The target was a DNA-binding MarR family transcriptional regulator from Bacillota.

Target sequence: MEGFFQNYLRLYRSLITSLNELMSIYQLSYSLWQVIFYIKNYGPSTLVDISNYYNVEKPTITRRVHRLEELQFVVQIPGKDRREKIIQLTELGEQIYKECRTKITNLETNVMEGLSKEEQIITYQTLPKIQNNIMKREDSKSE

Starting binder sequence: ESRIERLRRQIRRVERRIRAVMRIHFKIARFLLSILIELDKRGASKREIKEVQREMNAVNAVTRKEIRPLNKILYRLEEELEEEEKEEQQ

The predicted pose of the binder on its target:
Amino acid sequence: MEGFFQNYLRLYRSLITSLNELMSIYQLSYSLWQVIFYIKNYGPSTLVDISNYYNVEKPTITRRVHRLEELQFVVQIPGKDRREKIIQLTELGEQIYKECRTKITNLETNVMEGLSKEEQIITYQTLPKIQNNIMKREDSKSE
Amino acid sequence: ESRIERLRRQIRRVERRIRAVMRIHFKIARFLLSILIELDKRGASKREIKEVQREMNAVNAVTRKEIRPLNKILYRLEEELEEEEKEEQQ
Repeated sequence: MEGFFQNYLRLYRSLITSLNELMSIYQLSYSLWQVIFYIKNYGPSTLVDISNYYNVEKPTITRRVHRLEELQFVVQIPGKDRREKIIQLTELGEQIYKECRTKITNLETNVMEGLSKEEQIITYQTLPKIQNNIMKREDSKSE
Repeated sequence: ESRIERLRRQIRRVERRIRAVMRIHFKIARFLLSILIELDKRGASKREIKEVQREMNAVNAVTRKEIRPLNKILYRLEEELEEEEKEEQQ
């Protein structure tokens, strides 16, 4: 019998596949979307800001930002210190955020079809608790 | 003119050239994206969508070819400026 982790990882892979398919029309992936999402919600940002938020290595974020620049969804501008660049959405990036946000919201609604409100609430409440238990284990592991 | 001031002027010149290239390509990309959004809302065929995607890829490839050497120059100038600023702080 499959346990919780196997079920979750299967769900995660299915969700990411669906998200990548939704975004492929605009030549985006979910990982590229994450960069757009961060900048939209937190404003103009550095590579380090995004790297820290997602716990993804800076070279990987750099490659994603370069791809988004090629697509013209973001620009890098000089910050207060020229040694650090600030990444902003372009007008195109803002429009793509809107279009993809609508698609993601529709997907979210569709995948919840057939679940009771109680099932949805329990799921939303339980996942953060499990995440917190994982983080408590990491905090105690160097003691 | 100091070496730091000369480097800053060179950096601004490269940045202006990059912006000029990007402005032209941005107008084309905006037009193509608007077509793509309309095709998507209309439920257009995958073939029609792929044709617009190919045009977007072509525009992006031209942009990359024009911008990449300018970015290399910019990186070199920024590294030189950083070294000069460190030496003056000592």

All structures and binding effects described here were computed, and none was measured.

## Trial 1

Y75→F removed the hydroxyl from a tyrosine in binder helix 2 that had no persistent contact with the target. The substitution was predicted to be neutral, and the starting design remained the running best. The phenylalanine found no partner either, which probably explains the indifference.

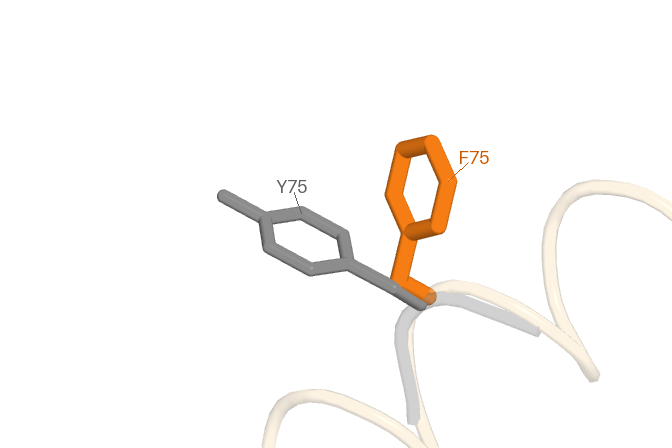
Y75→F with the old binder overlaid on the new pose; close-ups show old side chains in gray, new ones in orange and target residues in blue, although none is near enough here. These views use one predicted model apiece and draw its polar contacts as dashes; only those that persist from model to model count as bonds in the text.

## Trial 2

H25→Y + E78→Y placed a tyrosine in each binder helix. H25, in helix 1, had a backbone hydrogen bond with target Q72, while E78 had no lasting contact. The pair ranked higher and became the running best. Y25 lay against target Q72, and binder A29 gained contact with target L92, but Y78 remained unengaged. Better packing around position 25 may have been responsible, although neither substitution was tested alone.

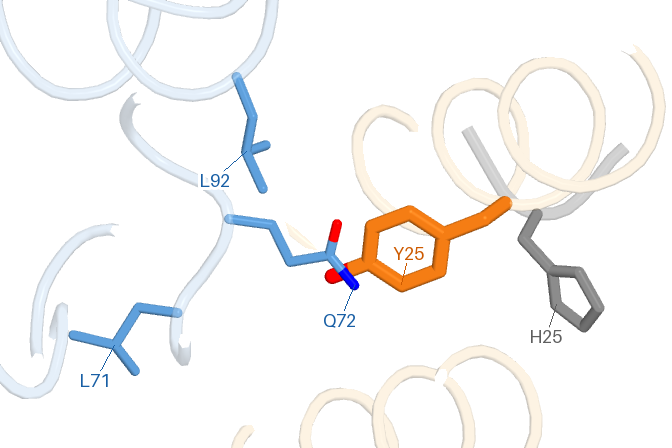
H25→Y near target L71, Q72 and L92, with the old binder overlaid on the new pose.

## Trial 3

I37→V + Q53→K + R64→E altered binder residues that touched target E99, the S24–Q27 segment and E70, respectively. Q53 had hydrogen-bonded to the backbone of target S24 and I25. The combination was strongly disfavored by the calculation and was discarded. No reliable binding arrangement emerged, so new contacts could not be assigned. Loss of the glutamine's hydrogen bonds and repulsion between binder E64 and target E70 were both plausible causes.

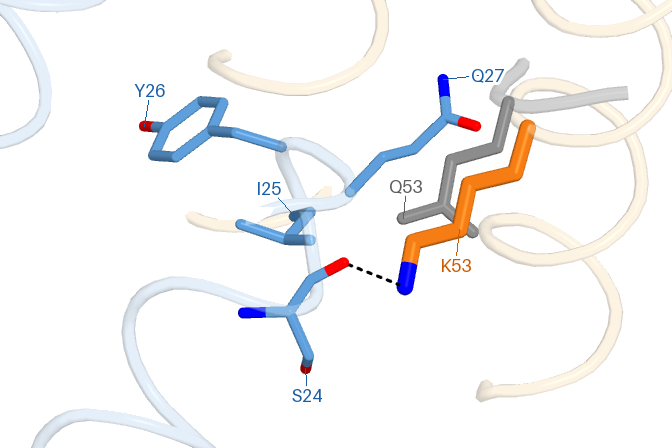
Q53→K with target S24, I25, Y26 and Q27.

## Trial 4

In A29→K + I49→F + Q53→S, the original alanine rested on target L92, the isoleucine on target I25, and the glutamine bonded to the target's S24–I25 backbone. This variant ranked far lower and was not kept. K29 hydrogen-bonded to target Q72 and the E70 backbone instead of contacting L92, while F49 and S53 only grazed the target. Serine was probably too short to replace the glutamine, and lysine may have displaced helix 1, since binder Y25 lost its packing with target Q72.

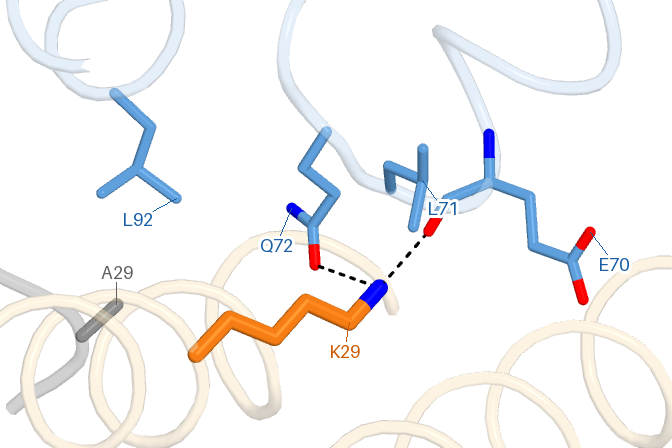
A29→K with target E70, L71, Q72 and L92.

## Trial 5

D40→S + R64→F replaced two charged binder residues. D40, in helix 1, touched target I25 and formed a salt bridge with K103; R64, in helix 2, lay against target E70. The pair was predicted to be highly damaging and was dropped. The complex could not be modelled with confidence. Each substitution removed a charge complementary to the nearby target surface, but their contributions could not be separated.

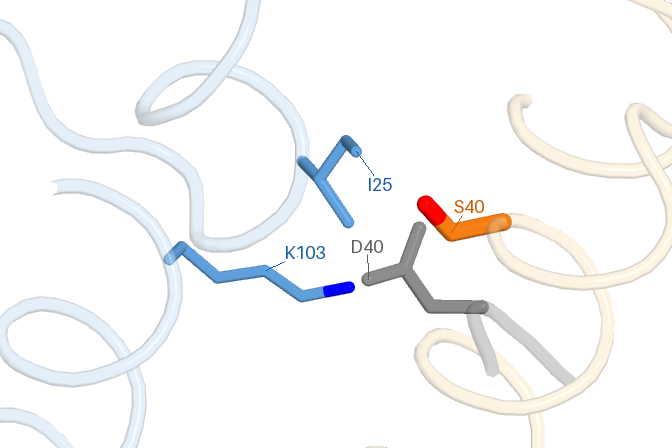
D40→S with target I25 and K103.

## Trial 6

I37→A + I49→L changed the binder isoleucines touching target E99 and I25, respectively. The calculation found the pair tolerated, with no clear gain, and the running best stood. A37 had no stable contact and L49 only brushed target I25. Neither isoleucine therefore seemed essential, although contacts gained elsewhere, including binder F26 with target E91, may have compensated.

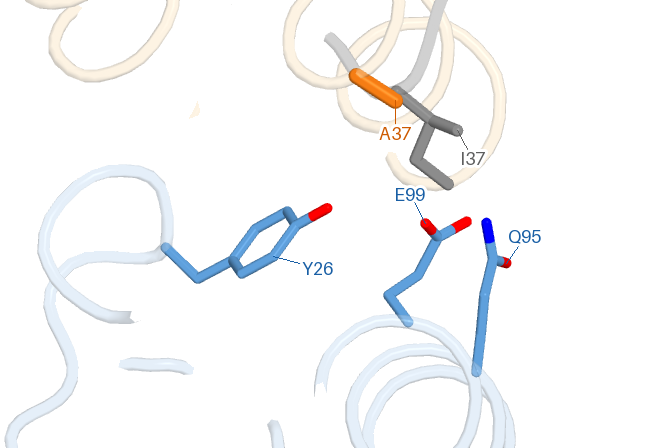
I37→A with target Y26, Q95 and E99.

## Trial 7

Y25→R + L33→I modified helix 1, where the tyrosine contacted target Q72 and the leucine sat among target Y26, Q95 and I96. The result ranked lower and was set aside. R25 made hydrogen bonds around target E70 and Q72. I33 shifted toward target F73 and L92, keeping I96, and binder A29 lost target L92. Either the loss of the aromatic ring or the poorer fit of a β-branched side chain could have outweighed the new bonds.

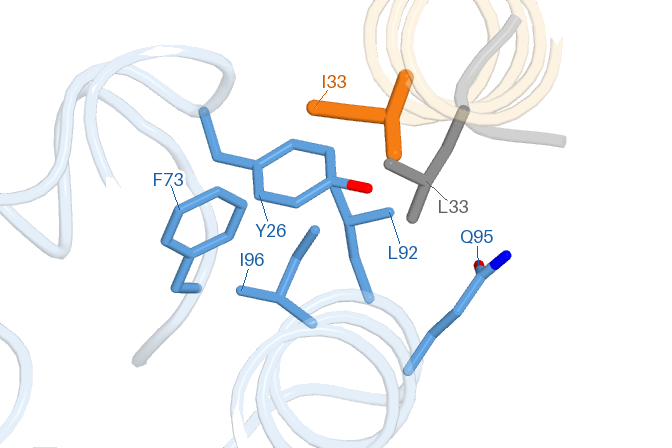
L33→I with target Y26, F73, L92, Q95 and I96.

## Trial 8

I37→R put a positive charge in helix 1, where the isoleucine had leaned against target E99. Predicted to be beneficial, it was carried forward into the running best. R37 formed a salt bridge with that glutamate. As the only substitution, it could be credited with the gain, most likely because a long, basic side chain complemented an acid that isoleucine had merely touched.

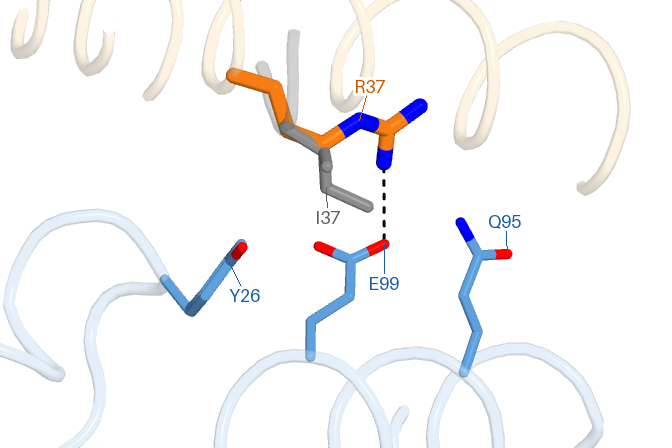
I37→R with target Y26, Q95 and E99.

## Trial 9

L33→T + Q53→L exchanged a leucine contacting the target's Y26 region and the helix bearing I96, and the glutamine bonded to the target's S24–I25 backbone. The pair was predicted to destabilize the complex and was not retained. T33 touched target Y26 and Q95 but no longer reached I96. L53 still met target Q27, but its side chain could not form hydrogen bonds. Reduced nonpolar burial and the missing backbone bonds probably both contributed.

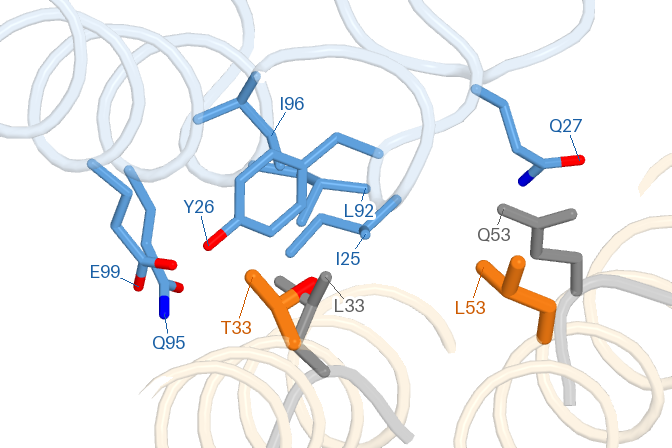
L33→T + Q53→L with target I25, Y26, Q27, L92, Q95, I96 and E99.

## Trial 10

F26→T + A29→I changed helix 1 neighbors that both contacted target L92, with the phenylalanine also covering target E91. The calculation strongly disfavored this variant, leaving the running best unchanged. Both new residues still touched L92, but T26 did not reach E91. That modest change did not fully explain the size of the penalty; threonine may have buried too little surface, or isoleucine may have crowded a site suited to alanine.

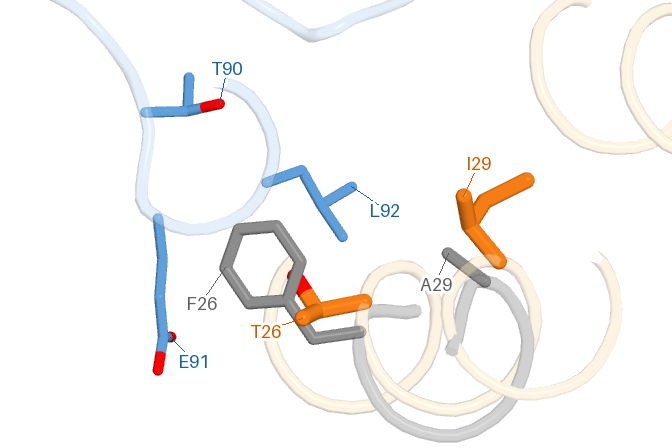
F26→T + A29→I with target T90, E91 and L92.

## Trial 11

R30→L + N71→Q + Y75→F involved both binder helices. R30 had a salt bridge with target E91, N71 had no consistent partner, and Y75 by now touched target P78. The set was predicted to be advantageous and became the running best.

L30 only skimmed target Q95, and Q71 lightly met target V75 and Q76. F75, however, nestled against target strand residues Q76, I77, P78 and K85, and binder Y78 also reached P78. This broader patch was the likeliest source of the gain. Y75→F alone had been predicted to be neutral in trial 1, so any benefit from it apparently depended on the surrounding sequence.

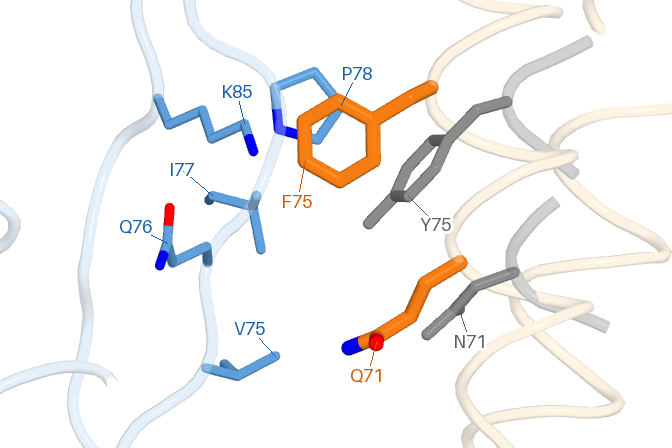
Y75→F + N71→Q with target V75, Q76, I77, P78 and K85.

## Trial 12

E15→M + D40→E + R64→L replaced an unengaged glutamate, the aspartate paired with target K103, and an arginine that lay along target E69 and E70 and hydrogen-bonded to the E69 backbone. The variant ranked about level with the running best and was not adopted. M15 reached target I77, E40 preserved the salt bridge, and L64 kept contact with target E70. Gains may have offset losses, which included binder Y25's packing. A positive charge at position 64 was evidently not indispensable.

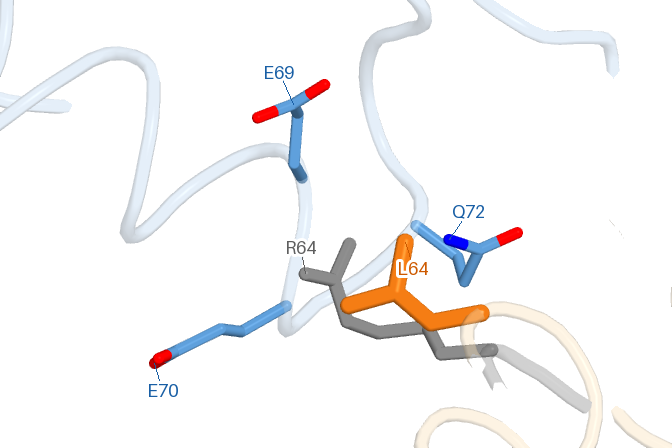
R64→L with target E69, E70 and Q72.

## Trial 13

F75→T + K86→V altered helix 2, where the phenylalanine covered target Q76, I77, P78 and K85 and the lysine had no regular contact. The pair was predicted to be deleterious and was rejected. Neither new residue engaged the target. Because position 86 had no partner before or after, loss of the aromatic packing at position 75 was the more likely cause.

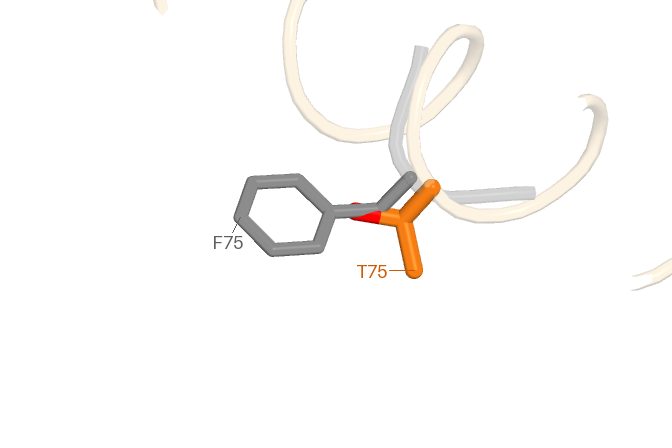
F75→T with the old binder overlaid on the new pose and no target residue close enough to draw.

## Trial 14

R37→V + D40→K + R64→Q changed the binder residues salt-bridged to target E99 and K103, along with the arginine beside target E69 and E70. The design ranked much lower and went no further. V37 had only glancing contact with target I25 and Y26, K40 still touched I25, and Q64 hydrogen-bonded to target Q72. Both salt bridges had disappeared, and K40 brought a like charge near target K103, which together offered a likely explanation.

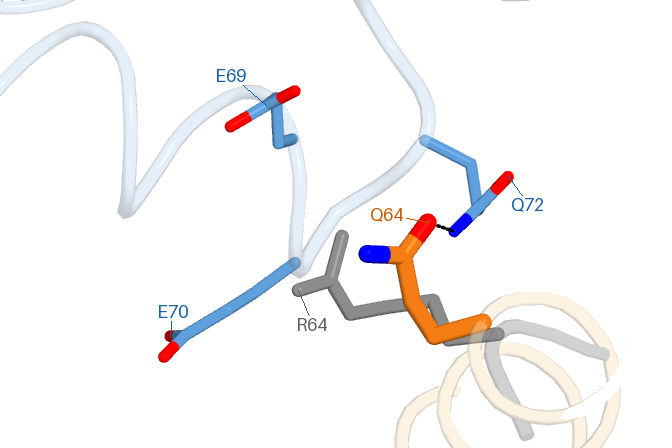
R64→Q with target E69, E70 and Q72.

## Trial 15

D40→E + Y78→A lengthened the binder acid that contacted target I25 and K103 and truncated the tyrosine resting on target P78. The predicted effect was neutral, so the running best was retained. E40 again kept the salt bridge, and A78 touched target P78 and R82. Charge seemed to matter more than length at position 40, and the ring at position 78 appeared dispensable.

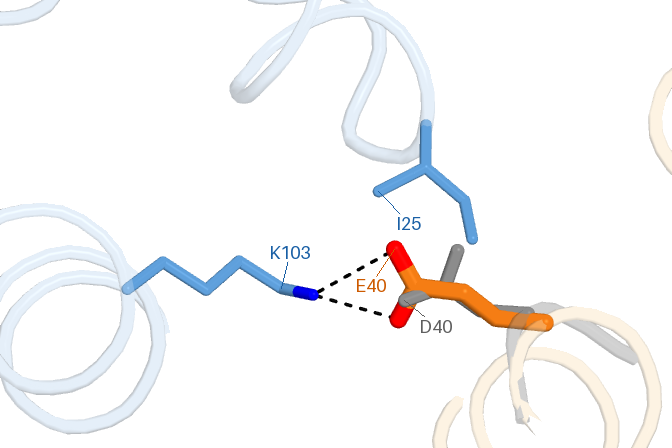
D40→E with target I25 and K103.

## Trial 16

R68→K swapped basic residues at a helix 2 position with no sustained target contact. The ranking was essentially unchanged, and the substitution was not carried forward. The lysine also made no contact, consistent with a conservative change outside the interface.

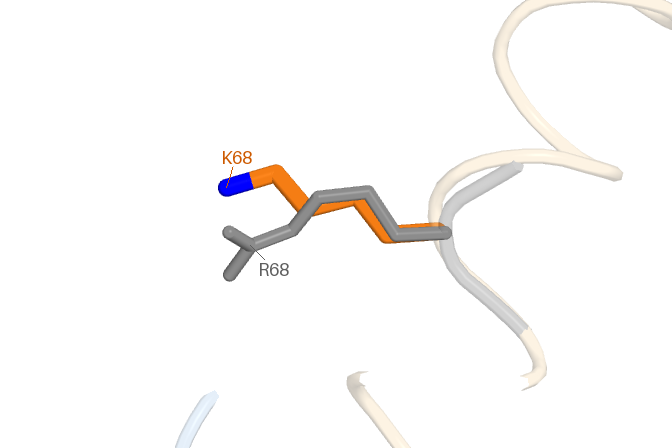
R68→K, with no target residue close enough to draw.

## Trial 17

L36→S + Q53→R affected the binder leucine lying on target I25 and the glutamine bonded to the backbone of target S24 and I25. The pair was predicted to destabilize the complex severely and was discarded. S36 still touched I25, while R53 kept the bond to S24 but not that to I25. Binder L33 also lost contact with target I96 and E99. A small polar residue and a longer charged one may have fitted this loop poorly enough to disturb neighboring packing.

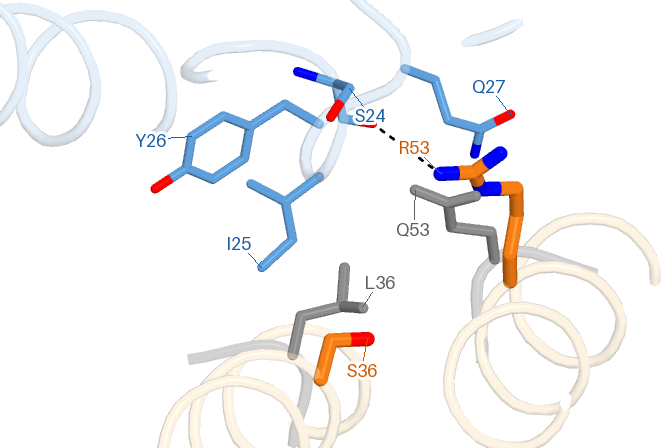
Q53→R + L36→S with target S24, I25, Y26 and Q27.

## Trial 18

L36→Q + F75→L replaced the binder leucine against target I25 and the phenylalanine on the target's strand patch around P78. This combination was predicted to be strongly deleterious, and the running best was kept. Q36 hydrogen-bonded to the I25 backbone in place of the nonpolar contact. L75 failed to engage the target, and binder Y78 lost target P78. The new bond apparently could not make up for packing lost at two separate sites.

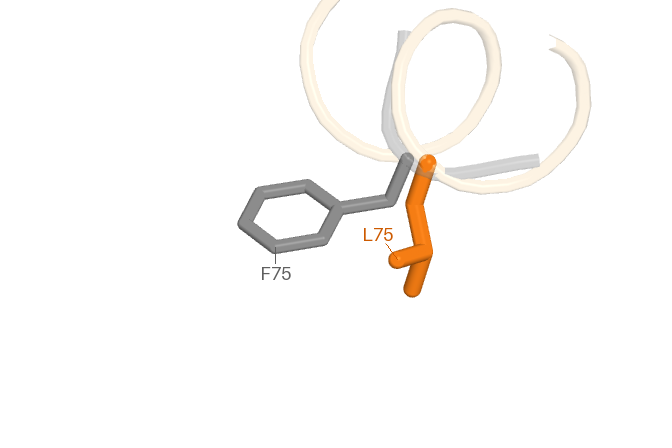
F75→L with the old binder overlaid on the new pose and no target residue close enough to draw.

## The overall best design

The design from trial 11 was the overall best. It carried H25→Y + R30→L + I37→R + N71→Q + Y75→F + E78→Y, ranked far higher than the starting design, and had a confidently predicted interface.

Final binder sequence: ESRIERLRRQIRRVERRIRAVMRIYFKIALFLLSILRELDKRGASKREIKEVQREMNAVNAVTRKEIRPLQKILFRLYEELEEEEKEEQQ

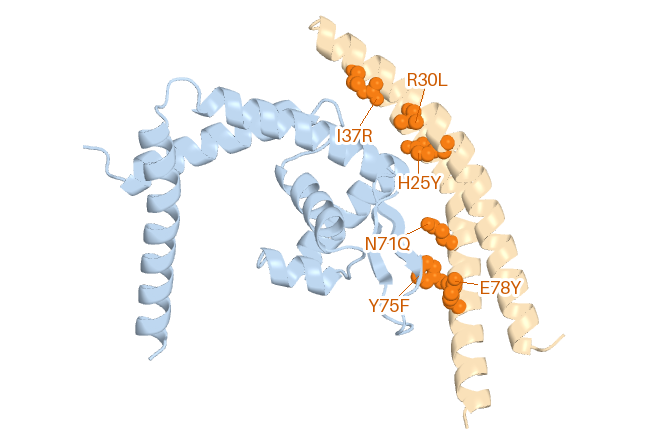
The whole final complex, with the target in pale blue, the binder in pale orange and side chains that differ from the start as orange spheres.

## What the predictions favored

On binder helix 1, the predictions favored aromatic residues at positions 25 and 26 and a small alanine at 29, clustered around target L92. Leucines suited position 33, against target Y26 and I96, and position 36, against target I25. Complementary charges completed this face: arginine at 37 for target E99, the only gain isolated by a single substitution, and aspartate or glutamate at 40 for target K103.

On binder helix 2, they favored glutamine at 53 to hydrogen-bond to the target's S24–I25 backbone, and phenylalanine at 75 to cover target Q76–P78 and K85. Binder N57 and N60 added hydrogen bonds to target Q27 and the E70 backbone but were never varied. Position 64 accepted arginine or leucine beside target E70, and position 78 accepted tyrosine or alanine.

The changes to avoid were those recurring in lower-ranked designs: replacing Q53, losing the acid at 40, enlarging A29, placing β-branched residues at 33 or polar ones at 36, and removing the aromatic ring at 75. Each was tested only alongside other substitutions, so its individual cost remained an inference.